# Substitutions in a minibinder against a Chryseobacterium lipocalin-like protein

One aspartate on a strand of the target, a lipocalin-like protein from Chryseobacterium, meets a lysine, a proline and a threonine of the starting 71-residue minibinder. The surrounding site mixes further acidic residues with tyrosines and aliphatic side chains. All structures and binding outcomes here come from computation, not measurement.

Target sequence: MKKILLLAVAAGFVFSSCKKDDDDQNLIIGTWKVNKFSYKYGNGSSETEIPDECAAKSTIVFKEDGALISNDYYKTGGNCVSDNDMGTYSYNESGKTLAMNLEDNTINFKVLNLTNSELALQGENDDYDGDGTNDEYIVYLKR

Starting binder: MSAVERAREILEAAARGERPGSKAELREAIRILVESEVPLEERRRVGFLLRRSPDAIPPITAYAYYRKLIQ

Computed backbone of the complex, before any changes:
Amino acid sequence: MKKILLLAVAAGFVFSSCKKDDDDQNLIIGTWKVNKFSYKYGNGSSETEIPDECAAKSTIVFKEDGALISNDYYKTGGNCVSDNDMGTYSYNESGKTLAMNLEDNTINFKVLNLTNSELALQGENDDYDGDGTNDEYIVYLKR
Amino acid sequence: MSAVERAREILEAAARGERPGSKAELREAIRILVESEVPLEERRRVGFLLRRSPDAIPPITAYAYYRKLIQ
């Protein structure tokens, strides 16, 4: 994956840095806040859940060097507290896949959308109730 | 209460959005269920409930916990 085009060097050619950008490493890099998440069931119905004001502070940070930080916020005893975890990630822009290693566990997502302000990740489907159809799990992040 | 029963209670309370323990307590509860050989069907159900816990466990973390529970 040759991202670095040599470059050009040309900073002067960047006219709309705030819309799409062809540098795929740059688009995912940065801090993303949890926005919402949804389930899509095998019968076609779906539900969307929006975290409360504390949980909505949660972020995931993708760093240029392949490191990631997960910053979790949740209420305990009436207070909004945080707890974090560090890991690594691998993003394959052409395959639309994102793998994360957190706490000796590898989890895989399909990247459904990635723009300067939106990131949508679909987890691996599973048929937890054994009815022969899988459910979908999608996390939406924003910045 | 046994370690398994306490671990299950911690995870189920988190799945209900109640006051769960810290992230470290959730990790330990998961480890106990997996290492105590709690049946896979039960671990899968707990993990699915955790993925639906919007206020207690952020969704990427909840998904990571689900994947650990069903391994």
């Amino acid at each position: 994956m040759k991202k670095i085009l040599l470059l050009a060097v040309a900073a002067g050619f960047v006219f709309s840095s705030c819309k799409k950008d062809d540098d795929d490493q740059n688009l995912i890099i940065g801090t993303w806040k949890v926005n919402k998440f949804s389930y899509k069931y095998g019968n076609g119905s779906s539900e969307t859940e929006i975290p409360d004001e504390c949980a909505a502070k949660s972020t995931i940070v993708f760093k240029e060097d392949g490191a990631l930080i997960s910053n979790d916020y949740y209420k305990t005893g009436g207070n909004c507290v945080s707890d974090n975890d560090m890991g690594t990630y691998s993003y394959n822009e052409s395959g639309k896949t994102l793998a994360m290693n957190l706490e000796d566990n590898t989890i895989n997502f399909k990247v459904l959308n990635l723009t300067n302000s939106e990131l949508a990740l679909q987890g691996e489907n599973d048929d937890y109730d054994g009815d022969g159809t899988n459910d979908e799990y999608i996390v939406y992040l924003k910045r | 209460m046994s370690a398994v029963e306490r671990a299950r209670e911690i995870l189920e309370a988190a799945a209900r959005g109640e006051r769960p323990g810290s992230k470290a307590e959730l990790r330990e509860a998961i480890r106990i269920l997996v290492e105590s050989e709690v049946p896979l069907e039960e671990r899968r159900r707990v993990g699915f409930l955790l993925r639906r816990s919007p206020d207690a466990i952020p969704p990427i973390t909840a998904y990571a916990y689900y994947r650990k529970l069903i391994q």

Each variant is compared with its parent, the best design up to that point. Residues belong to the binder unless identified as the target's.

## Phe48 to Leu, Ile60 to His, Ala64 to Arg

This variant's predicted affinity decreases sharply, and no reliable complex emerges. In the parent, Phe48 lies against target Tyr128, Ile60 against target Ile60, Met100, Val139 and Leu141, and Ala64 against target Ile107. Burying a polar histidine among nonpolar residues may be costly, but any of the three substitutions could contribute.

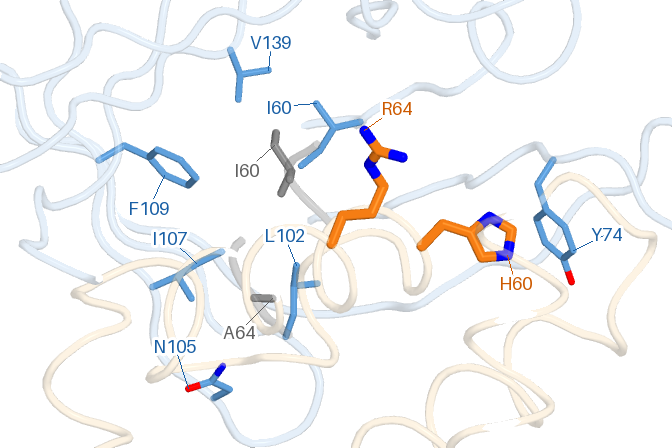
Ile60 to His and Ala64 to Arg overlaid on the parent's pose, with old side chains gray, new ones orange, and target residues including Ile60, Ile107 and Val139 blue. Throughout, dashed lines are the polar contacts of just the one model drawn; a bond that most other predictions lack is treated as absent in the text.

## Arg27 to Glu

Glu27 likely makes the binder neither tighter nor looser. This helix 2 position loses salt bridges to target Asp85 and Glu103 and puts a like charge near the latter. Those bridges appear dispensable, although a new backbone hydrogen bond between Arg19 and target Thr76 may compensate.

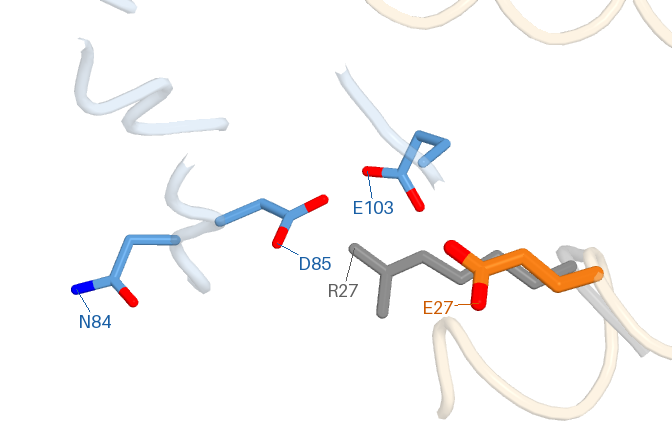
Arg27 to Glu beside target Asn84, Asp85 and Glu103.

## Ala24 to Ser

The predicted binding outcome is a gain, and Ser24 is carried forward. Ala24, in helix 2, only grazes target Asp83, and serine makes no lasting contact, so its own contacts do not explain the result. The effect may be indirect, as neighboring Lys23 gains a salt bridge to target Asp83.

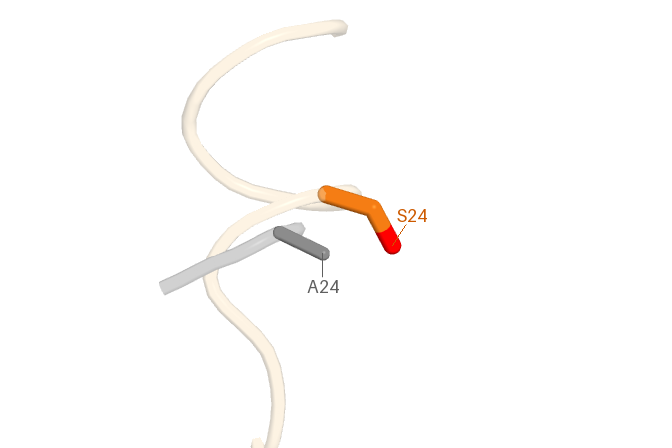
Ala24 to Ser, with no target residue close enough to draw.

## Lys23 to Leu, Ser36 to Ala, Ala56 to Gly

Computed affinity falls steeply, leaving the binder's placement uncertain. The parent's Lys23 pairs with target Asp72, Asp83 and Glu103, whereas Ser36 has no stable contact and Ala56 just brushes target Tyr74. The lost charge is a plausible cause, though this variant cannot separate the three.

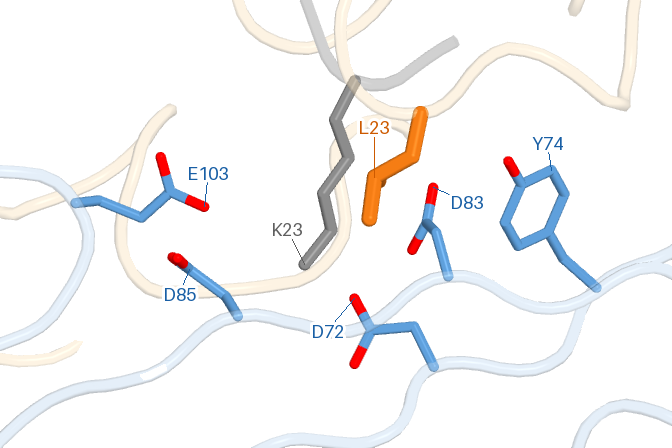
Lys23 to Leu overlaid on the parent's pose, near target Asp72, Asp83 and Glu103.

## Lys23 to Leu

On its own, Leu23 is expected to make a much looser binder. Leucine still rests against target Asp72 and Asp83 but cannot form lysine's salt bridges. This acidic patch apparently needs a countercharge, and its removal could suffice to explain the previous variant.

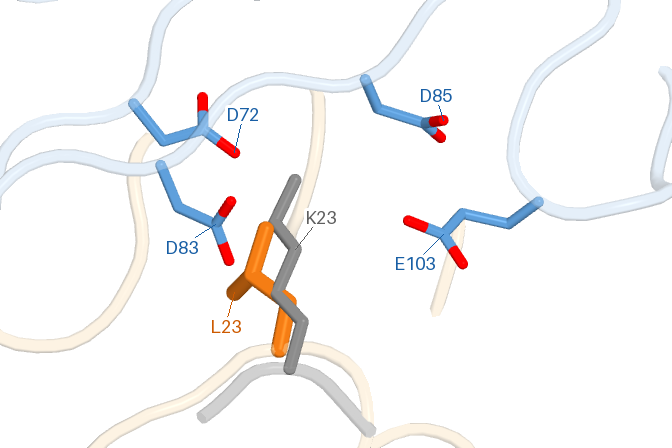
Lys23 to Leu among target Asp72, Asp83, Asp85 and Glu103.

## Ala56 to Lys

The modelled outcome is a large loss, with no dependable bound arrangement. Ala56 sits in the loop before helix 4, scarcely touching target Tyr74. A long, charged side chain may not fit where this loop meets the target's strands.

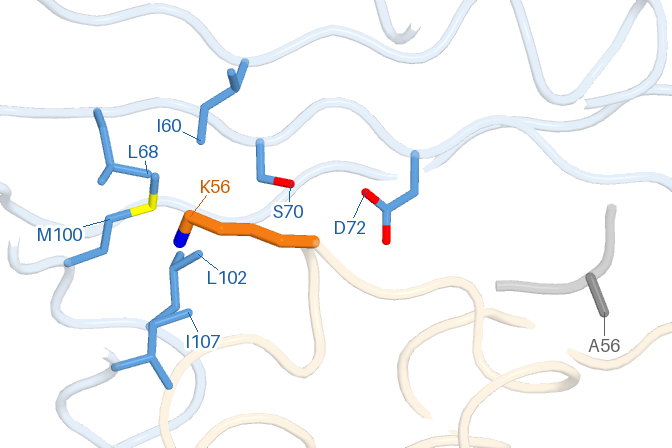
Ala56 to Lys overlaid on the parent's pose, near target Ile60, Asp72, Met100 and Leu102.

## Arg51 to Met, Ala56 to Gly, Ile57 to Leu

Predicted affinity increases, and all three substitutions join the parent. Met51, in helix 3, keeps arginine's backbone hydrogen bond to target Tyr39 and extends its packing from target Tyr137 to target Tyr39 and Tyr128. In the loop, Leu57 settles against target Tyr74 where isoleucine had no steady partner, while Gly56 makes only glancing contact. Nonpolar packing on tyrosine rings plausibly helps, but no single substitution can be credited.

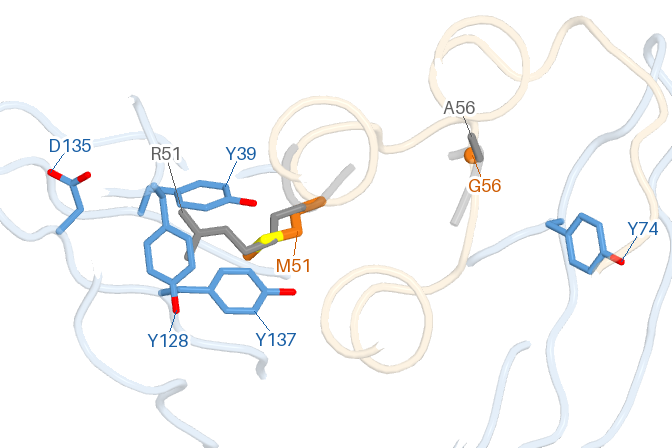
Arg51 to Met and Ala56 to Gly with target Tyr39, Tyr74, Tyr128 and Tyr137.

## Phe48 to Trp, Met51 to His, Ala64 to Lys

Together these are predicted to loosen binding. Trp48 keeps phenylalanine's partners, His51 adds a hydrogen bond to target Tyr39, and Lys64 gains salt bridges to target Asp85 and Glu103. Meanwhile, Lys23 loses its bridge to target Glu103, and Arg27 its bridge to target Asp85. The new lysine may compete for acids already paired, although the other substitutions could also carry a cost.

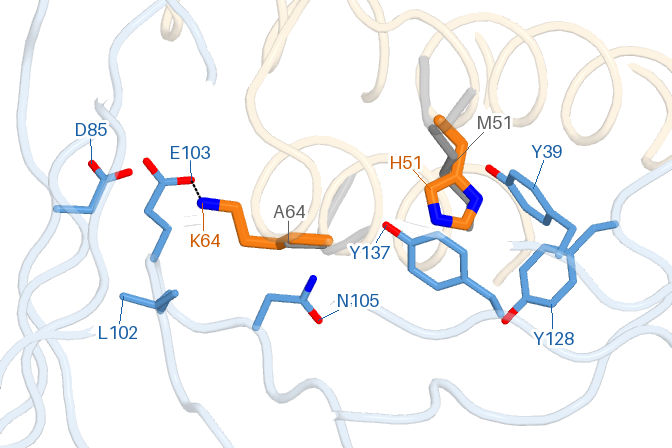
Met51 to His and Ala64 to Lys with target Tyr39, Asp85, Glu103 and Tyr137.

## Thr61 to Val

The computed outcome is a wash, so Thr61 stays. Valine replaces this helix 4 residue's hydrogen bond to target Asp72 with simple packing. The two side chains are similarly branched, suggesting that shape matters more here than the hydroxyl.

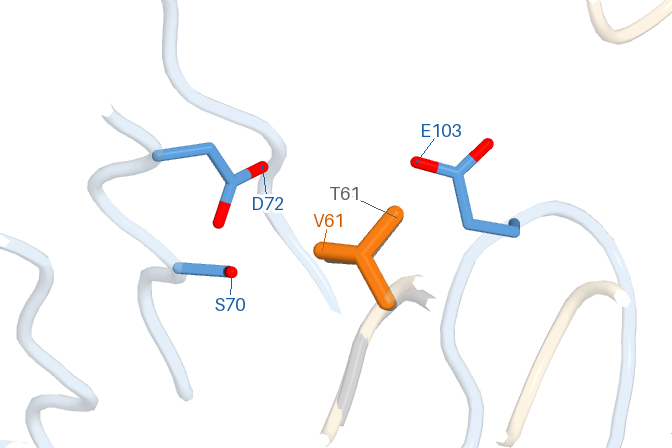
Thr61 to Val beside target Ser70, Asp72 and Glu103.

## Arg44 to Lys, Asp55 to Asn, Tyr63 to Phe

This variant's modelled affinity decreases. Lys44 preserves the salt bridge to target Asp126, and Asn55 removes a like charge near target Asp52. Phe63 retains tyrosine's packing but loses its hydrogen bond to the backbone of target Glu124. That bond is the clearest loss, though its effect is not isolated.

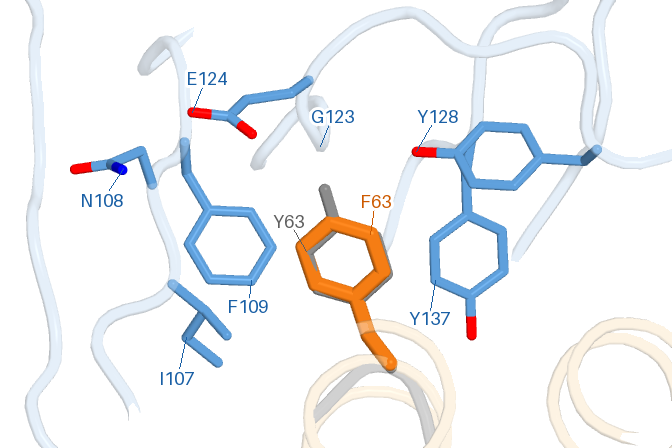
Tyr63 to Phe among target Ile107, Phe109, Glu124 and Tyr137.

## Arg6 to Glu

Glu6 is expected to leave binding neither tighter nor looser, and the parent stands. Neither residue at this helix 1 position holds a target contact, which probably explains why charge reversal is tolerated.

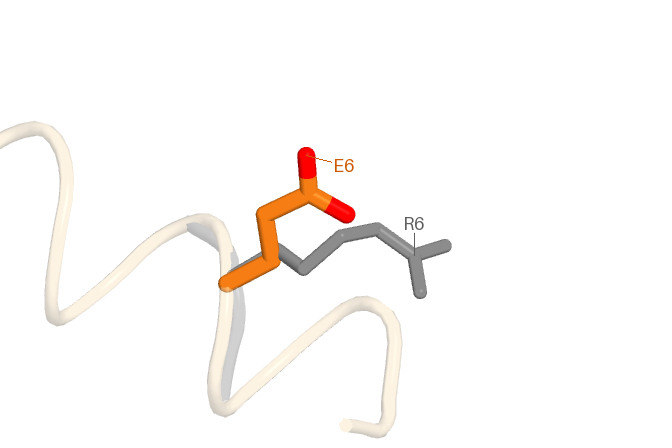
Arg6 to Glu, with no target residue near enough to show.

## Asp55 to Val, Thr61 to Val, Lys68 to Arg

Against the parent, the prediction is a wash. Val55 replaces a like-charge approach to target Asp52 with packing, and Val61 trades the hydrogen bond to target Asp72 for contact with target Glu103. Arg68, like lysine, bonds to the backbone of target Glu103 and touches target Asn105. The effects may be small or offsetting, and none of the substitutions is kept.

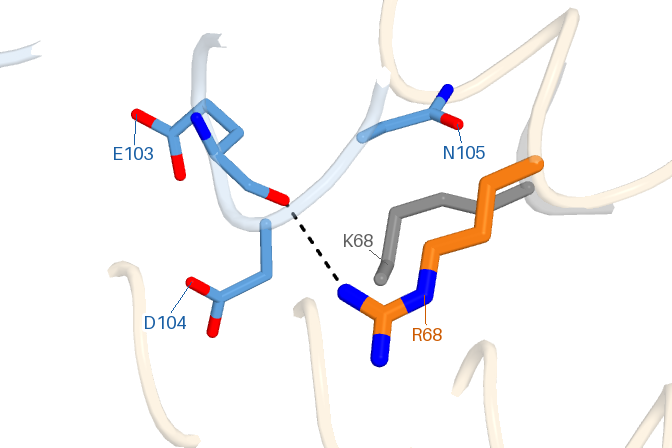
Lys68 to Arg beside target Glu103, Asp104 and Asn105.

## Gly17 to Ser, Arg44 to Asn, Ile70 to Arg

Predicted affinity is maintained, and the parent is unchanged. Ser17 gains packing with target Lys75 and a backbone hydrogen bond to target Gly77. Asn44 bonds to the backbone of target Tyr128 but gives up the salt bridge to target Asp126. Arg70 now pairs with that aspartate, possibly making up for the loss.

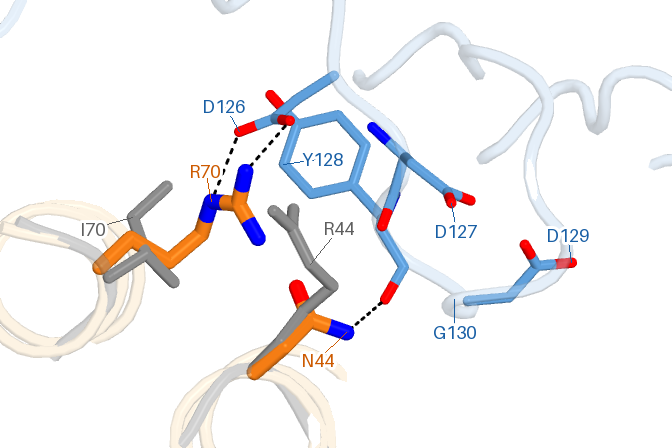
Arg44 to Asn and Ile70 to Arg near target Asp126, Asp127 and Tyr128.

## Arg19 to Lys, Arg27 to Glu, Ile60 to Leu

These substitutions likely neither tighten nor loosen binding and are not retained. Lys19 stays peripheral, and Glu27 again forfeits arginine's salt bridges. Leu60 still touches target Ile60 and Val139 while exchanging target Met100 for Phe109, suggesting that this nonpolar patch accepts another aliphatic shape.

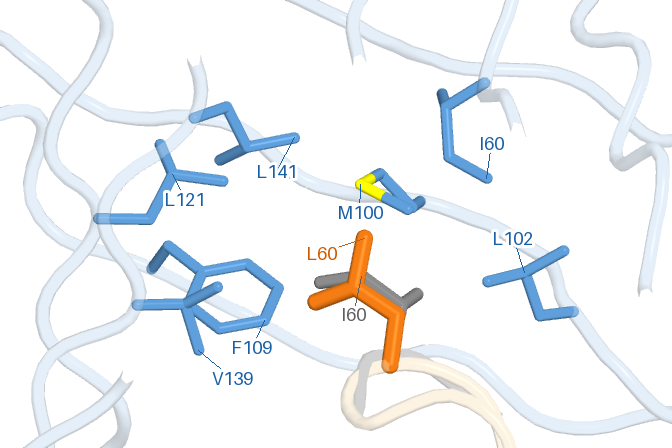
Ile60 to Leu among target Ile60, Met100, Phe109 and Val139.

## Asp55 to Phe

The modelled result is a wash, so Asp55 remains. Phenylalanine lies against target Asp52, removing the close approach of two negative charges. That repulsion may cost little, perhaps because water screens these loop residues.

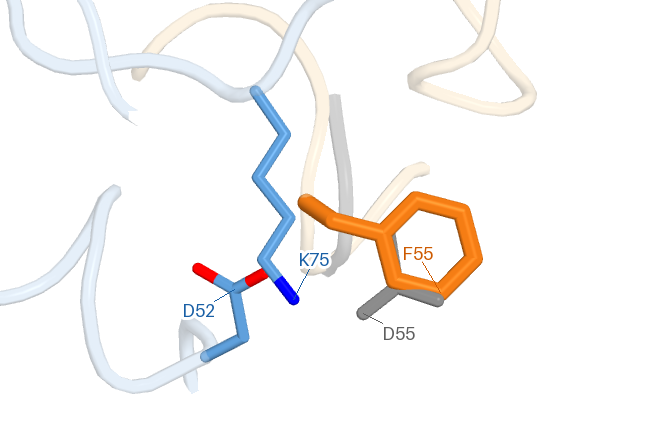
Asp55 to Phe beside target Asp52 and Lys75.

## Met51 to Val

Computed affinity holds steady, and the parent keeps methionine. Valine retains contact with target Tyr137 but loses target Tyr39 and Tyr128, while Arg44 picks up packing on the latter. Methionine's longer reach therefore seems unnecessary.

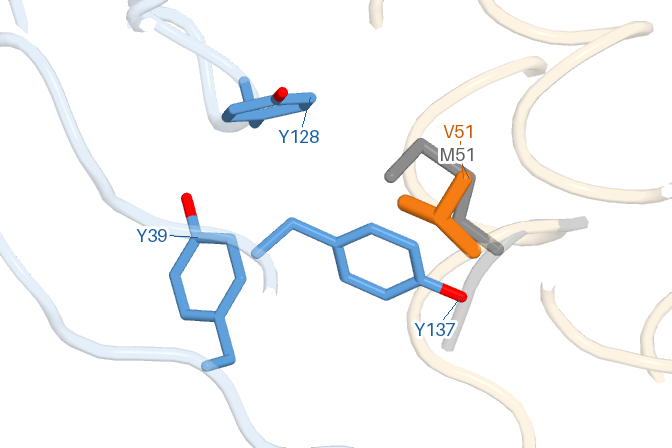
Met51 to Val with target Tyr39, Tyr128 and Tyr137.

## Thr61 to Asn

Asn61 is predicted to make a looser binder. It keeps the hydrogen bond to target Asp72 and adds one to target Glu103, but Lys23 loses contact with target Tyr74, and Arg52 its backbone bond to target Tyr39. Since valine is tolerated, a compact, beta-branched shape may matter more than extra polar bonds.

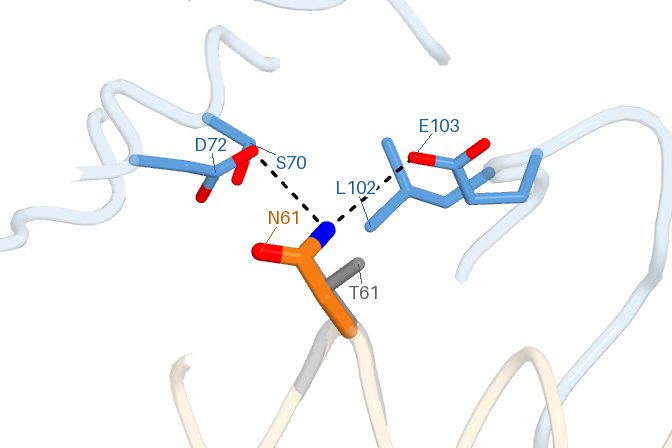
Thr61 to Asn near target Ser70, Asp72, Leu102 and Glu103.

## Arg44 to Asp

The predicted outcome is a large loss, and the binder cannot be placed reliably. Arg44, in helix 3, pairs with target Asp126 and bonds to the backbone of target Asp127. Aspartate is probably repelled by this acidic loop, unlike the neutral asparagine tolerated alongside Arg70.

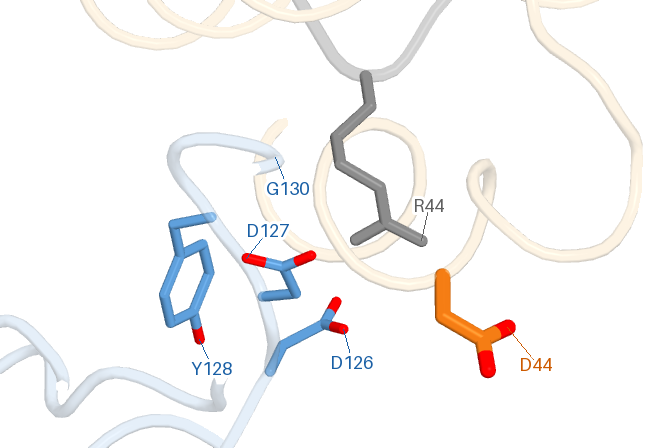
Arg44 to Asp overlaid on the parent's pose, near target Asp126, Asp127 and Tyr128.

## The resulting design

The best design carries Ala24 to Ser, Arg51 to Met, Ala56 to Gly and Ile57 to Leu. It is predicted to bind better than the start, with a confidently modelled interface.

Final binder: MSAVERAREILEAAARGERPGSKSELREAIRILVESEVPLEERRRVGFLLMRSPDGLPPITAYAYYRKLIQ

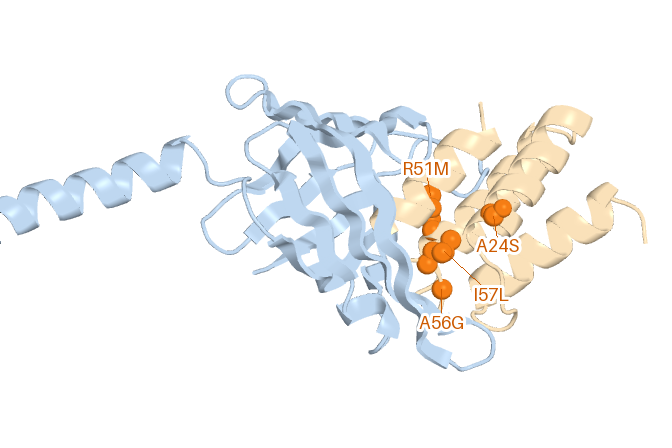
The final complex, with the target pale blue, the binder pale orange and side chains that differ from the start as orange spheres.

## What this target wants from a binder

The predictions favor positive charge at two acidic patches: Lys23 facing target Asp72, Asp85 and Glu103, and Arg44 facing target Asp126. Helix 4 supplies the central packing through Pro59, an aliphatic residue at 60 and Tyr63, whose hydroxyl may also help. Position 61 suits threonine or valine.

Phe48, methionine or valine at 51, and Leu57 provide nonpolar surfaces for the target's tyrosines. The changes at 51, 56 and 57 are favored as a group, and Ser24 on its own. Positions 6, 27 and 55 tolerate the substitutions tried.

The predictions argue against leucine at 23, aspartate at 44, lysine in place of a small residue at 56, and asparagine at 61. Histidine at 60 and long basic residues at 64 are suspect, though seen only in combinations. Extra hydrogen bonds or salt bridges do not by themselves ensure better predicted binding.